Client: The target is a DUF3892 domain-containing protein from Bacillota, possibly just one domain of it, and the binder is an antibody Fv.

Target sequence: MKIVKVKKDNYGDIKQVMFDNGQVASVDKAIRMAAKSEINGVNVGRARNGRQTLRSNPDGQSKNNLMNLPTFE

Starting design: VH: QVQLQQSGAELVKPGASVKISCKASGYTFTVYTMNWVKQRPGKGLEWIGQIKPRYGKANYNGKFKGKATLTADKSSSTAYMQFSSLTSEDSAVYFCARLNDPPEEGFEYWGQGTTLTVSS VL: DIQMTQTTSSLSASLGDRVSISCRASQDILKELNWYQQKPDGTVKLLIHYASRLASGVPSRFSGSGFGTDYSLTITNLEQEDIATYFCQQDDKNPRTFGAGTKLEIK

This is the structural model for those sequences.
Amino acid sequence: MKIVKVKKDNYGDIKQVMFDNGQVASVDKAIRMAAKSEINGVNVGRARNGRQTLRSNPDGQSKNNLMNLPTFE
Amino acid sequence: QVQLQQSGAELVKPGASVKISCKASGYTFTVYTMNWVKQRPGKGLEWIGQIKPRYGKANYNGKFKGKATLTADKSSSTAYMQFSSLTSEDSAVYFCARLNDPPEEGFEYWGQGTTLTVSS
Amino acid sequence: DIQMTQTTSSLSASLGDRVSISCRASQDILKELNWYQQKPDGTVKLLIHYASRLASGVPSRFSGSGFGTDYSLTITNLEQEDIATYFCQQDDKNPRTFGAGTKLEIK
Repeated sequence: MKIVKVKKDNYGDIKQVMFDNGQVASVDKAIRMAAKSEINGVNVGRARNGRQTLRSNPDGQSKNNLMNLPTFE
Repeated sequence: QVQLQQSGAELVKPGASVKISCKASGYTFTVYTMNWVKQRPGKGLEWIGQIKPRYGKANYNGKFKGKATLTADKSSSTAYMQFSSLTSEDSAVYFCARLNDPPEEGFEYWGQGTTLTVSS
Repeated sequence: DIQMTQTTSSLSASLGDRVSISCRASQDILKELNWYQQKPDGTVKLLIHYASRLASGVPSRFSGSGFGTDYSLTITNLEQEDIATYFCQQDDKNPRTFGAGTKLEIK
């Protein structure tokens, strides 16, 4: 399963993700799924304050980076 | 309609190896992880691990590392679980299972189970 | 690993009864809790996911509740087909873990 679109808040932070089946999840749900290896191309990172984050796997392709994905809404 | 068809029952001796298959149909095999579950009588259910068929990458319950090996053949839409160095503790029914459609979870689709008997 | 405890190993009830089956997690699992039914022939069916969401095709006489560490499955208006063993399972973290099961018998 792969993330194809994102929804960002007013600060540009990803708050929701859309999967290639068209279904939407919160970023917190996506982080839990990524920690269980259920999402392709992403991993769980940590911000400096210790907060878990959703991060793109390094693959050398900027189009696959979460921040470069199309938005929805 | 999603179906998971498992290989038949196995009777093997201690120390042997066995390979159990799970053939998937009714969905795109490479999109979903395949999971494996062990059930011994009176011991409940234990998650063995999962495999991503597209990449061949498996993640294991630490209890089963070194015991089970998960593989997948994309061309036949079949997942495999191989055991080595079998003991009587490995006698169980083994299921393959697929998760619900994301972002939902829970094992919605189950194979019929494969009974493995390890006997001297 | 997260331990899942079903303290009742077997339960006997009459047709038409209401029963509840308890499940406790060793830590908060954020409602990532599923319930399964295993019939005597060995077939397994997802009943409830995310603590309270009914799976497709499951009769509304099944319901789930709970949060944190304490969860329950409730079956109302028991029918003969409800003879089965019921397992809870947490989806919060790998390794996924199951309760030992509660066997329901109809007397």

Where does the antibody sit?

Consultant: On a helical face carrying K29, R32 and K36, the loop from S37 to G41, and a patch around M1, N21 and Q23. Every structure and binding effect we discuss is computed, with nothing measured. Target residues have no prefix, while H: and L: mark the antibody's heavy and light chains, each numbered sequentially.

Client: The first candidate has Y to R at position H:55 and N to R at position H:59. The old residues only graze N40 and S37, respectively. Is my colleague right that it binds more poorly than the starting design?

Consultant: No, predicted binding is comparable, so the starting design stays. H:R59 lies against S37 and hydrogen bonds to it, while H:R55 finds no lasting partner. The added contact brings no evident net gain.

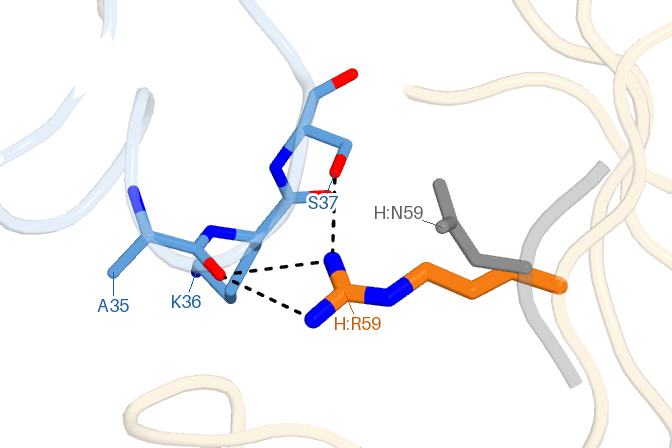
N to R at position H:59, with the old side chain gray, the new one orange, and target residues A35, K36 and S37 blue. Here and below, any dashes link polar atoms that lie close in one sampled model; the discussion ignores those that don't recur across predictions.

Client: Next are P to Y at position H:103 and N to E at position L:94. The proline rests on Q23 and A25; the asparagine lies against K36 and hydrogen bonds to its backbone. With only these differences, would binding remain the same?

Consultant: No, it is predicted to fall sharply, and no reliable pose emerges. Tyrosine may be too bulky for the proline's place, but either mutation could be responsible.

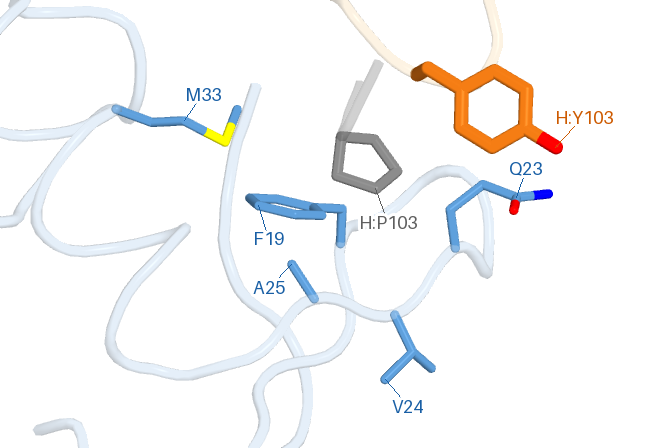
P to Y at position H:103, overlaid on the earlier design's pose, with target residues F19, Q23, A25 and M33.

Client: Take N to E at position H:59, P to S at position H:102 and L to W at position L:30. H:N59 brushes S37, L:L30 brushes R32, and H:P102 sits against M1 while its backbone hydrogen bonds to N21. Do these make the association less stable?

Consultant: Yes, far less stable in the prediction. Without a dependable pose, the contacts cannot say why, though serine might loosen a loop that proline holds in shape.

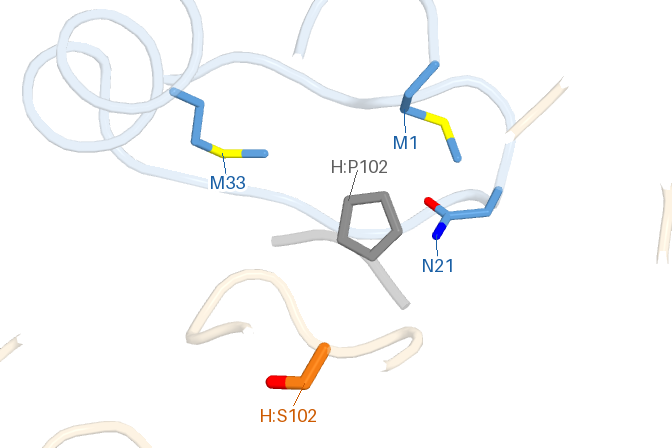
P to S at position H:102, overlaid on the earlier design's pose, with target residues M1, N21 and M33.

Client: What about K to I at position H:52, L to I at position H:99 and N to Y at position L:94? H:K52 hydrogen bonds to N40 and the S37 backbone, H:L99 leans on E38, and L:N94 holds K36. Do they do anything to binding at all?

Consultant: Yes, they greatly weaken predicted binding, leaving the antibody's placement uncertain. Isoleucine cannot make the lysine's side-chain hydrogen bonds, which is one possible cost among several.

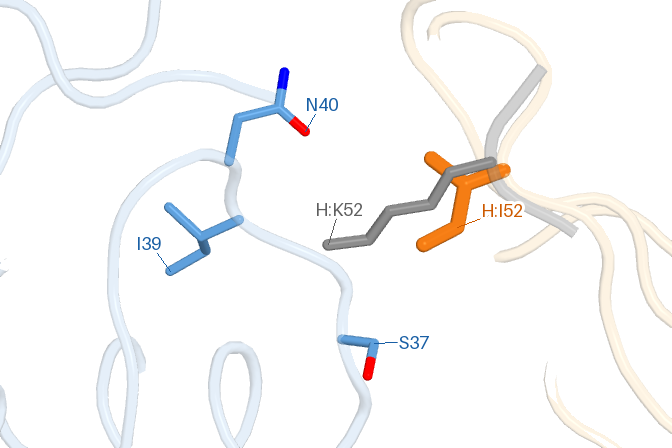
K to I at position H:52, with target residues S37, I39 and N40.

Client: Another candidate has Q to W at position H:50, which skims K36 and S37, and P to Q at position H:103, which rests on Q23 and A25. My colleague expects poorer binding. Do you agree?

Consultant: Yes, modelled binding is much poorer, with no trustworthy pose. Crowding by tryptophan and loss of the compact proline ring are both plausible causes.

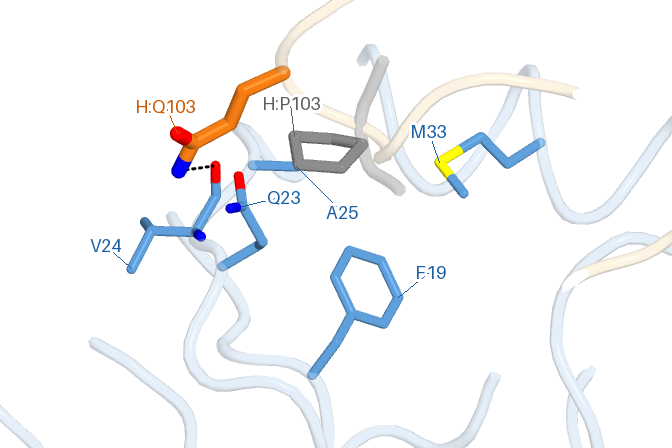
P to Q at position H:103, with target residues F19, Q23, A25 and M33.

Client: Suppose the only differences are Y to E at position H:55, which grazes N40, and E to G at position H:104, which has no steady partner. Would binding stay the same?

Consultant: No, it is predicted to increase, making this the best design so far, and both mutations carry forward. H:E55 lightly touches N40 and G41, and H:G104 brushes E38. Some contacts disappear, including the salt bridge from H:E105 to K36, so contacts do not explain the gain. Perhaps glycine relaxes the loop or removes unwelcome negative charge near E38.

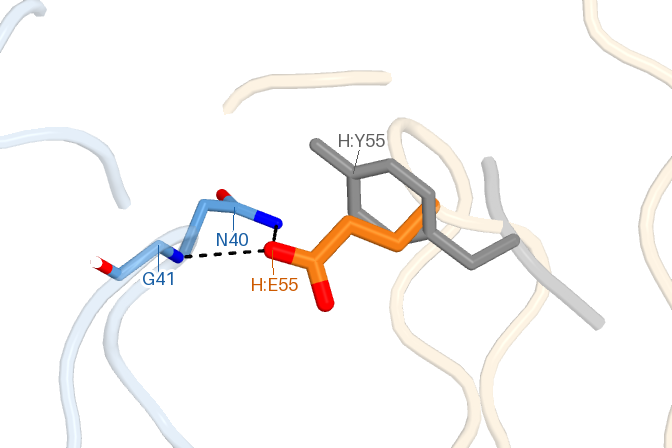
Y to E at position H:55, with target residues N40 and G41.

Client: On that design, consider G to N at position H:104, D to M at position L:92 and R to G at position L:96. The glycine brushes E38, L:D92 forms a salt bridge with R32, and L:R96 forms one with E38 while lying near the like-charged K36. Is the association less stable?

Consultant: Yes, computed stability drops. H:N104 and L:G96 make no lasting contact, and L:M92 only skims R32 and K36. Both salt bridges go, as does one between L:D91 and K36. Those losses probably outweigh gains elsewhere, such as H:E105 pairing with K36 again.

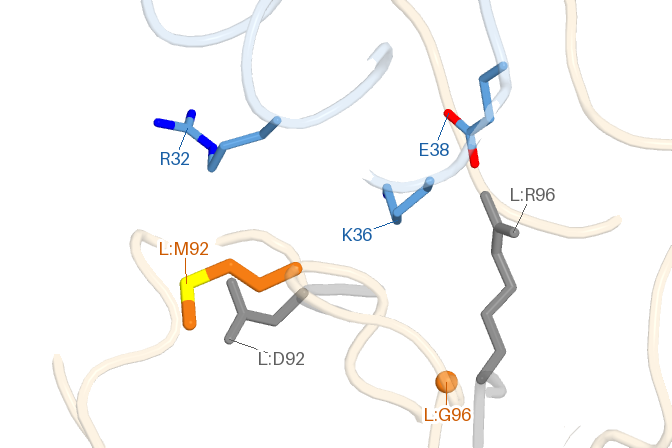
D to M at position L:92 and R to G at position L:96, with target residues R32, K36 and E38.

Client: Now I to V at position L:29 and D to V at position L:91. L:I29 has no steady target contact. L:D91 sits near E38 and makes a backbone hydrogen bond and a salt bridge with K36. Is there any effect on binding?

Consultant: Yes, a large predicted weakening. L:V91 keeps the backbone bond but cannot pair with the charge of K36, and L:N94 loses its hydrogen bond to that residue. The missing aspartate is the likelier cause, though it is not changed alone.

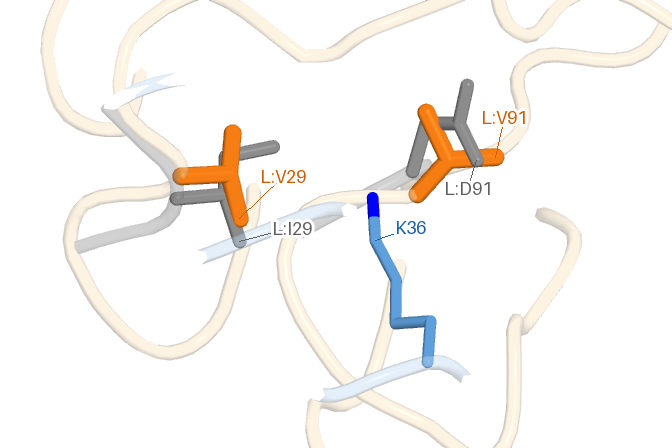
D to V at position L:91 and I to V at position L:29, with target residue K36.

Client: Then there is N to L at position L:94, where asparagine lies against K36 and bonds to its backbone. Does it bind more poorly than the best design so far, as my colleague thinks?

Consultant: No, it is predicted to bind more strongly, and the mutation is kept. L:L94 gives up the hydrogen bond but still nestles against K36. Lysine has a long hydrocarbon stem beneath its charge, which leucine may cover better.

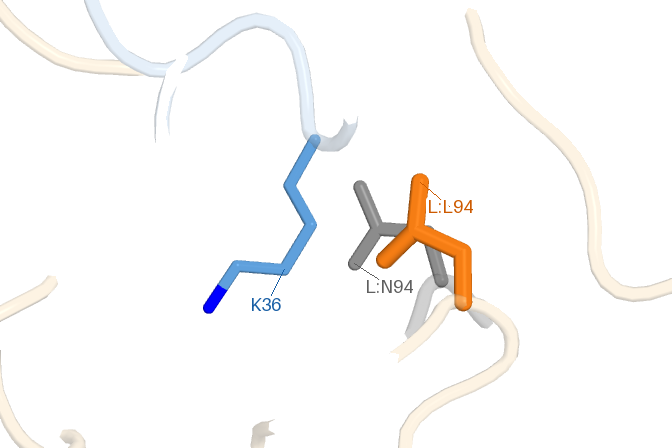
N to L at position L:94, with target residue K36.

Client: H:L99 now rests against M1 and E38. If L to I at position H:99 were the only difference, would binding remain the same?

Consultant: No, the predicted decrease is large. H:I99 still meets E38 but loses M1, and H:Y32 loses its packing against M1 too. Isoleucine is the same size but branches closer to the backbone, which probably disturbs the fit around that methionine.

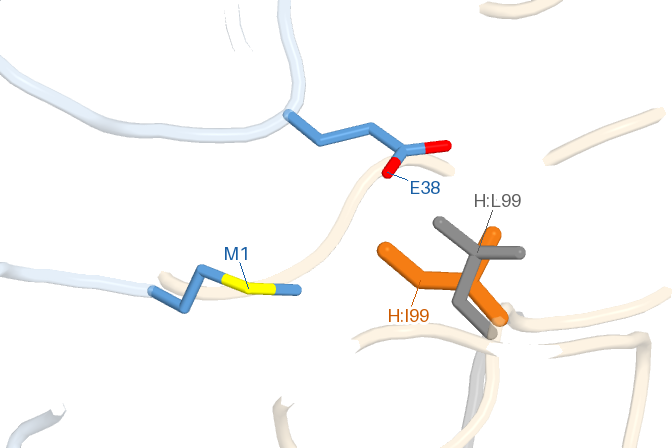
L to I at position H:99, with target residues M1 and E38.

Client: Consider P to S at position H:102, P to Y at position H:103 and G to Y at position H:104. Here H:P102 contacts M1, F19 and N21, H:P103 rests on M33, and H:G104 grazes M1 and E38. Do these destabilize the association?

Consultant: Yes, severely by the prediction, and no credible pose remains. Two prolines and a glycine can support a distinctive turn, so replacing them together may reshape the loop as well as crowd it.

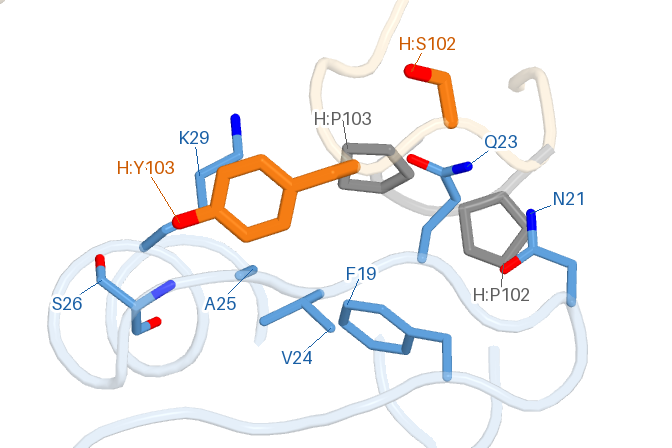
P to Y at position H:103 and P to S at position H:102, overlaid on the earlier design's pose, with target residues including F19, N21, Q23 and A25.

Client: Do E to D at position L:32 and D to K at position L:91 do anything to binding? L:E32 forms salt bridges with K29 and R32, and L:D91 with K36.

Consultant: Yes, expected binding is far weaker, with no settled pose to inspect. Lysine would put positive charge beside K36, and the shorter aspartate might not reach K29 and R32, but their effects cannot be separated.

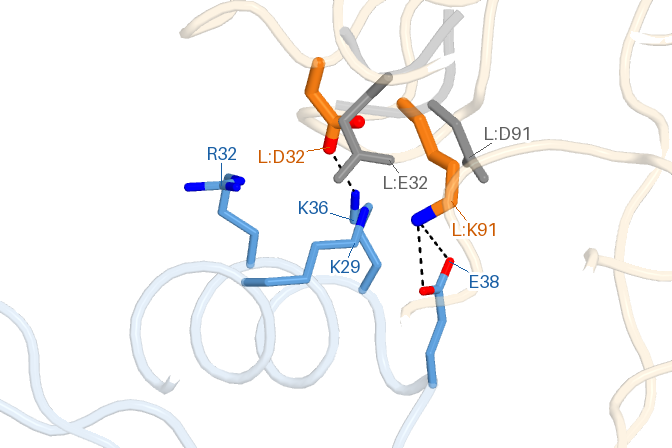
D to K at position L:91 and E to D at position L:32, with target residues K29, R32, K36 and E38.

Client: Next come T to N at position H:33, P to N at position H:102 and E to D at position H:105. The threonine skims S37, the proline lies against M1, F19 and N21, and the glutamate pairs with K29. My colleague suspects weaker binding. What is your opinion?

Consultant: Predicted binding is stronger, and this becomes the best design so far. H:N33 hydrogen bonds to the S37 backbone, while H:N102 only brushes Q23 and H:D105 has no steady partner. Elsewhere H:V31 settles against D20, and hydrogen bonds form from H:Y32 to N21 and from H:K52 to S37, although H:L99 and L:L30 lose packing. The new bonds may outweigh the losses, but no single mutation can take the credit.

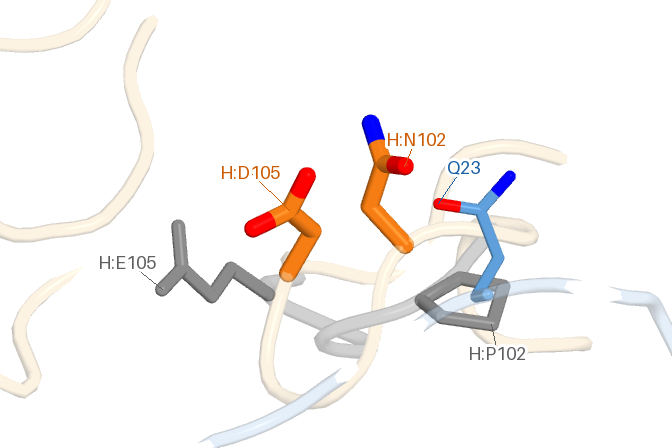
P to N at position H:102 and E to D at position H:105, with the old binder overlaid on the new pose beside target residue Q23.

Client: In that design H:L99 only grazes E38. With L to K at position H:99 as the sole difference, would binding remain the same?

Consultant: Yes, about the same by the prediction, so leucine stays. H:K99 forms a salt bridge with E38 but also approaches the positive K36, and the attraction and repulsion may cancel.

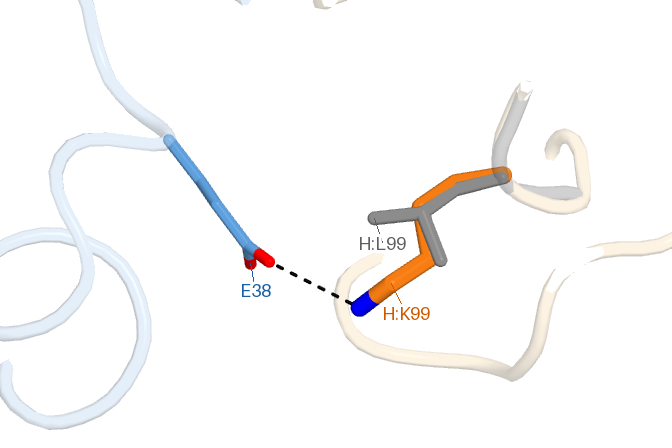
L to K at position H:99, with target residue E38.

Client: H:V31 rests on D20 and shares a backbone-to-backbone hydrogen bond with M1. Does V to L at position H:31 make the association less stable?

Consultant: Yes, modelled stability falls. Leucine keeps both contacts, but H:R54 and H:E55 lose their hydrogen bonds to N40. The larger side chain may shift the neighboring loop, at a cost that renewed contacts from H:L99 to E38 and H:D105 to K29 do not repay.

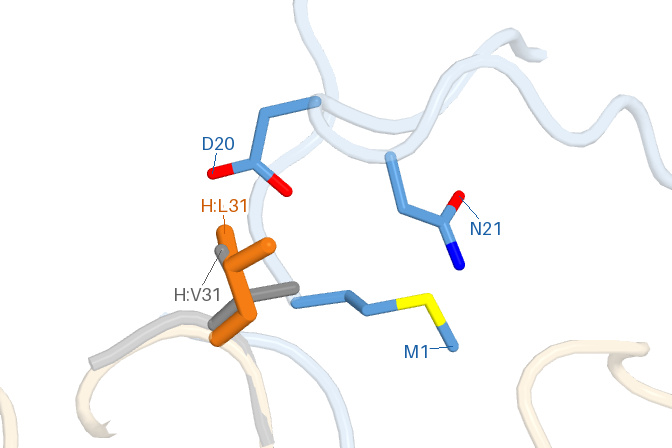
V to L at position H:31, with target residues M1, D20 and N21.

Client: Which design is best overall?

Consultant: The one carrying H:N33, H:E55, H:N102, H:G104, H:D105 and L:L94. Its predicted binding is far better than the starting design's, and its interface is modelled with confidence.

Final design: VH: QVQLQQSGAELVKPGASVKISCKASGYTFTVYNMNWVKQRPGKGLEWIGQIKPREGKANYNGKFKGKATLTADKSSSTAYMQFSSLTSEDSAVYFCARLNDNPGDGFEYWGQGTTLTVSS VL: DIQMTQTTSSLSASLGDRVSISCRASQDILKELNWYQQKPDGTVKLLIHYASRLASGVPSRFSGSGFGTDYSLTITNLEQEDIATYFCQQDDKLPRTFGAGTKLEIK

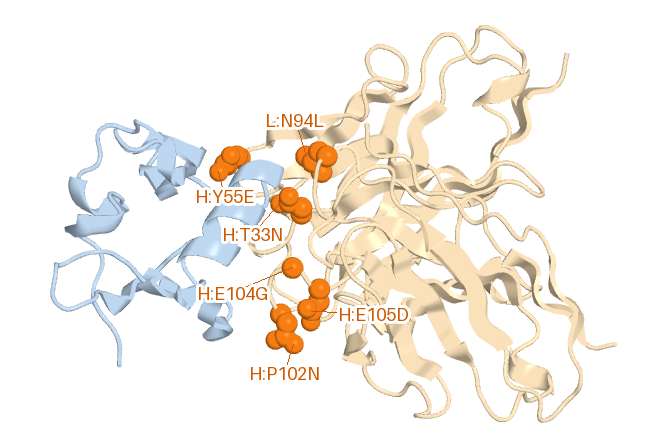
The whole final complex, with the target pale blue, the binder pale orange, and side chains that differ from the start as orange spheres.

Client: So what does this target want from a binder?

Consultant: The predictions favor matched charges on the light chain: L:E32 facing K29 and R32, L:D91 facing K36, and L:R96 facing E38. They also favor nonpolar leucine at L:94 against K36, the only gain traced to a single mutation.

On the heavy chain, they favor polar side chains at H:33, H:50, H:52, H:54, H:55 and H:59, hydrogen bonding along K36 to G41, with H:R54 also pairing with D20. Compact H:V31 and aromatic H:Y32 cover M1, D20 and N21, while H:P103 fits against M1, F19, Q23, A25 and M33.

They argue against leucine at H:31, isoleucine at H:99, and removing or reversing the light chain's paired charges. Replacing H:P103 also looks risky, although it is never changed alone. An extra salt bridge need not help where K36 and E38 lie so close together, so a new charge should suit both neighbors.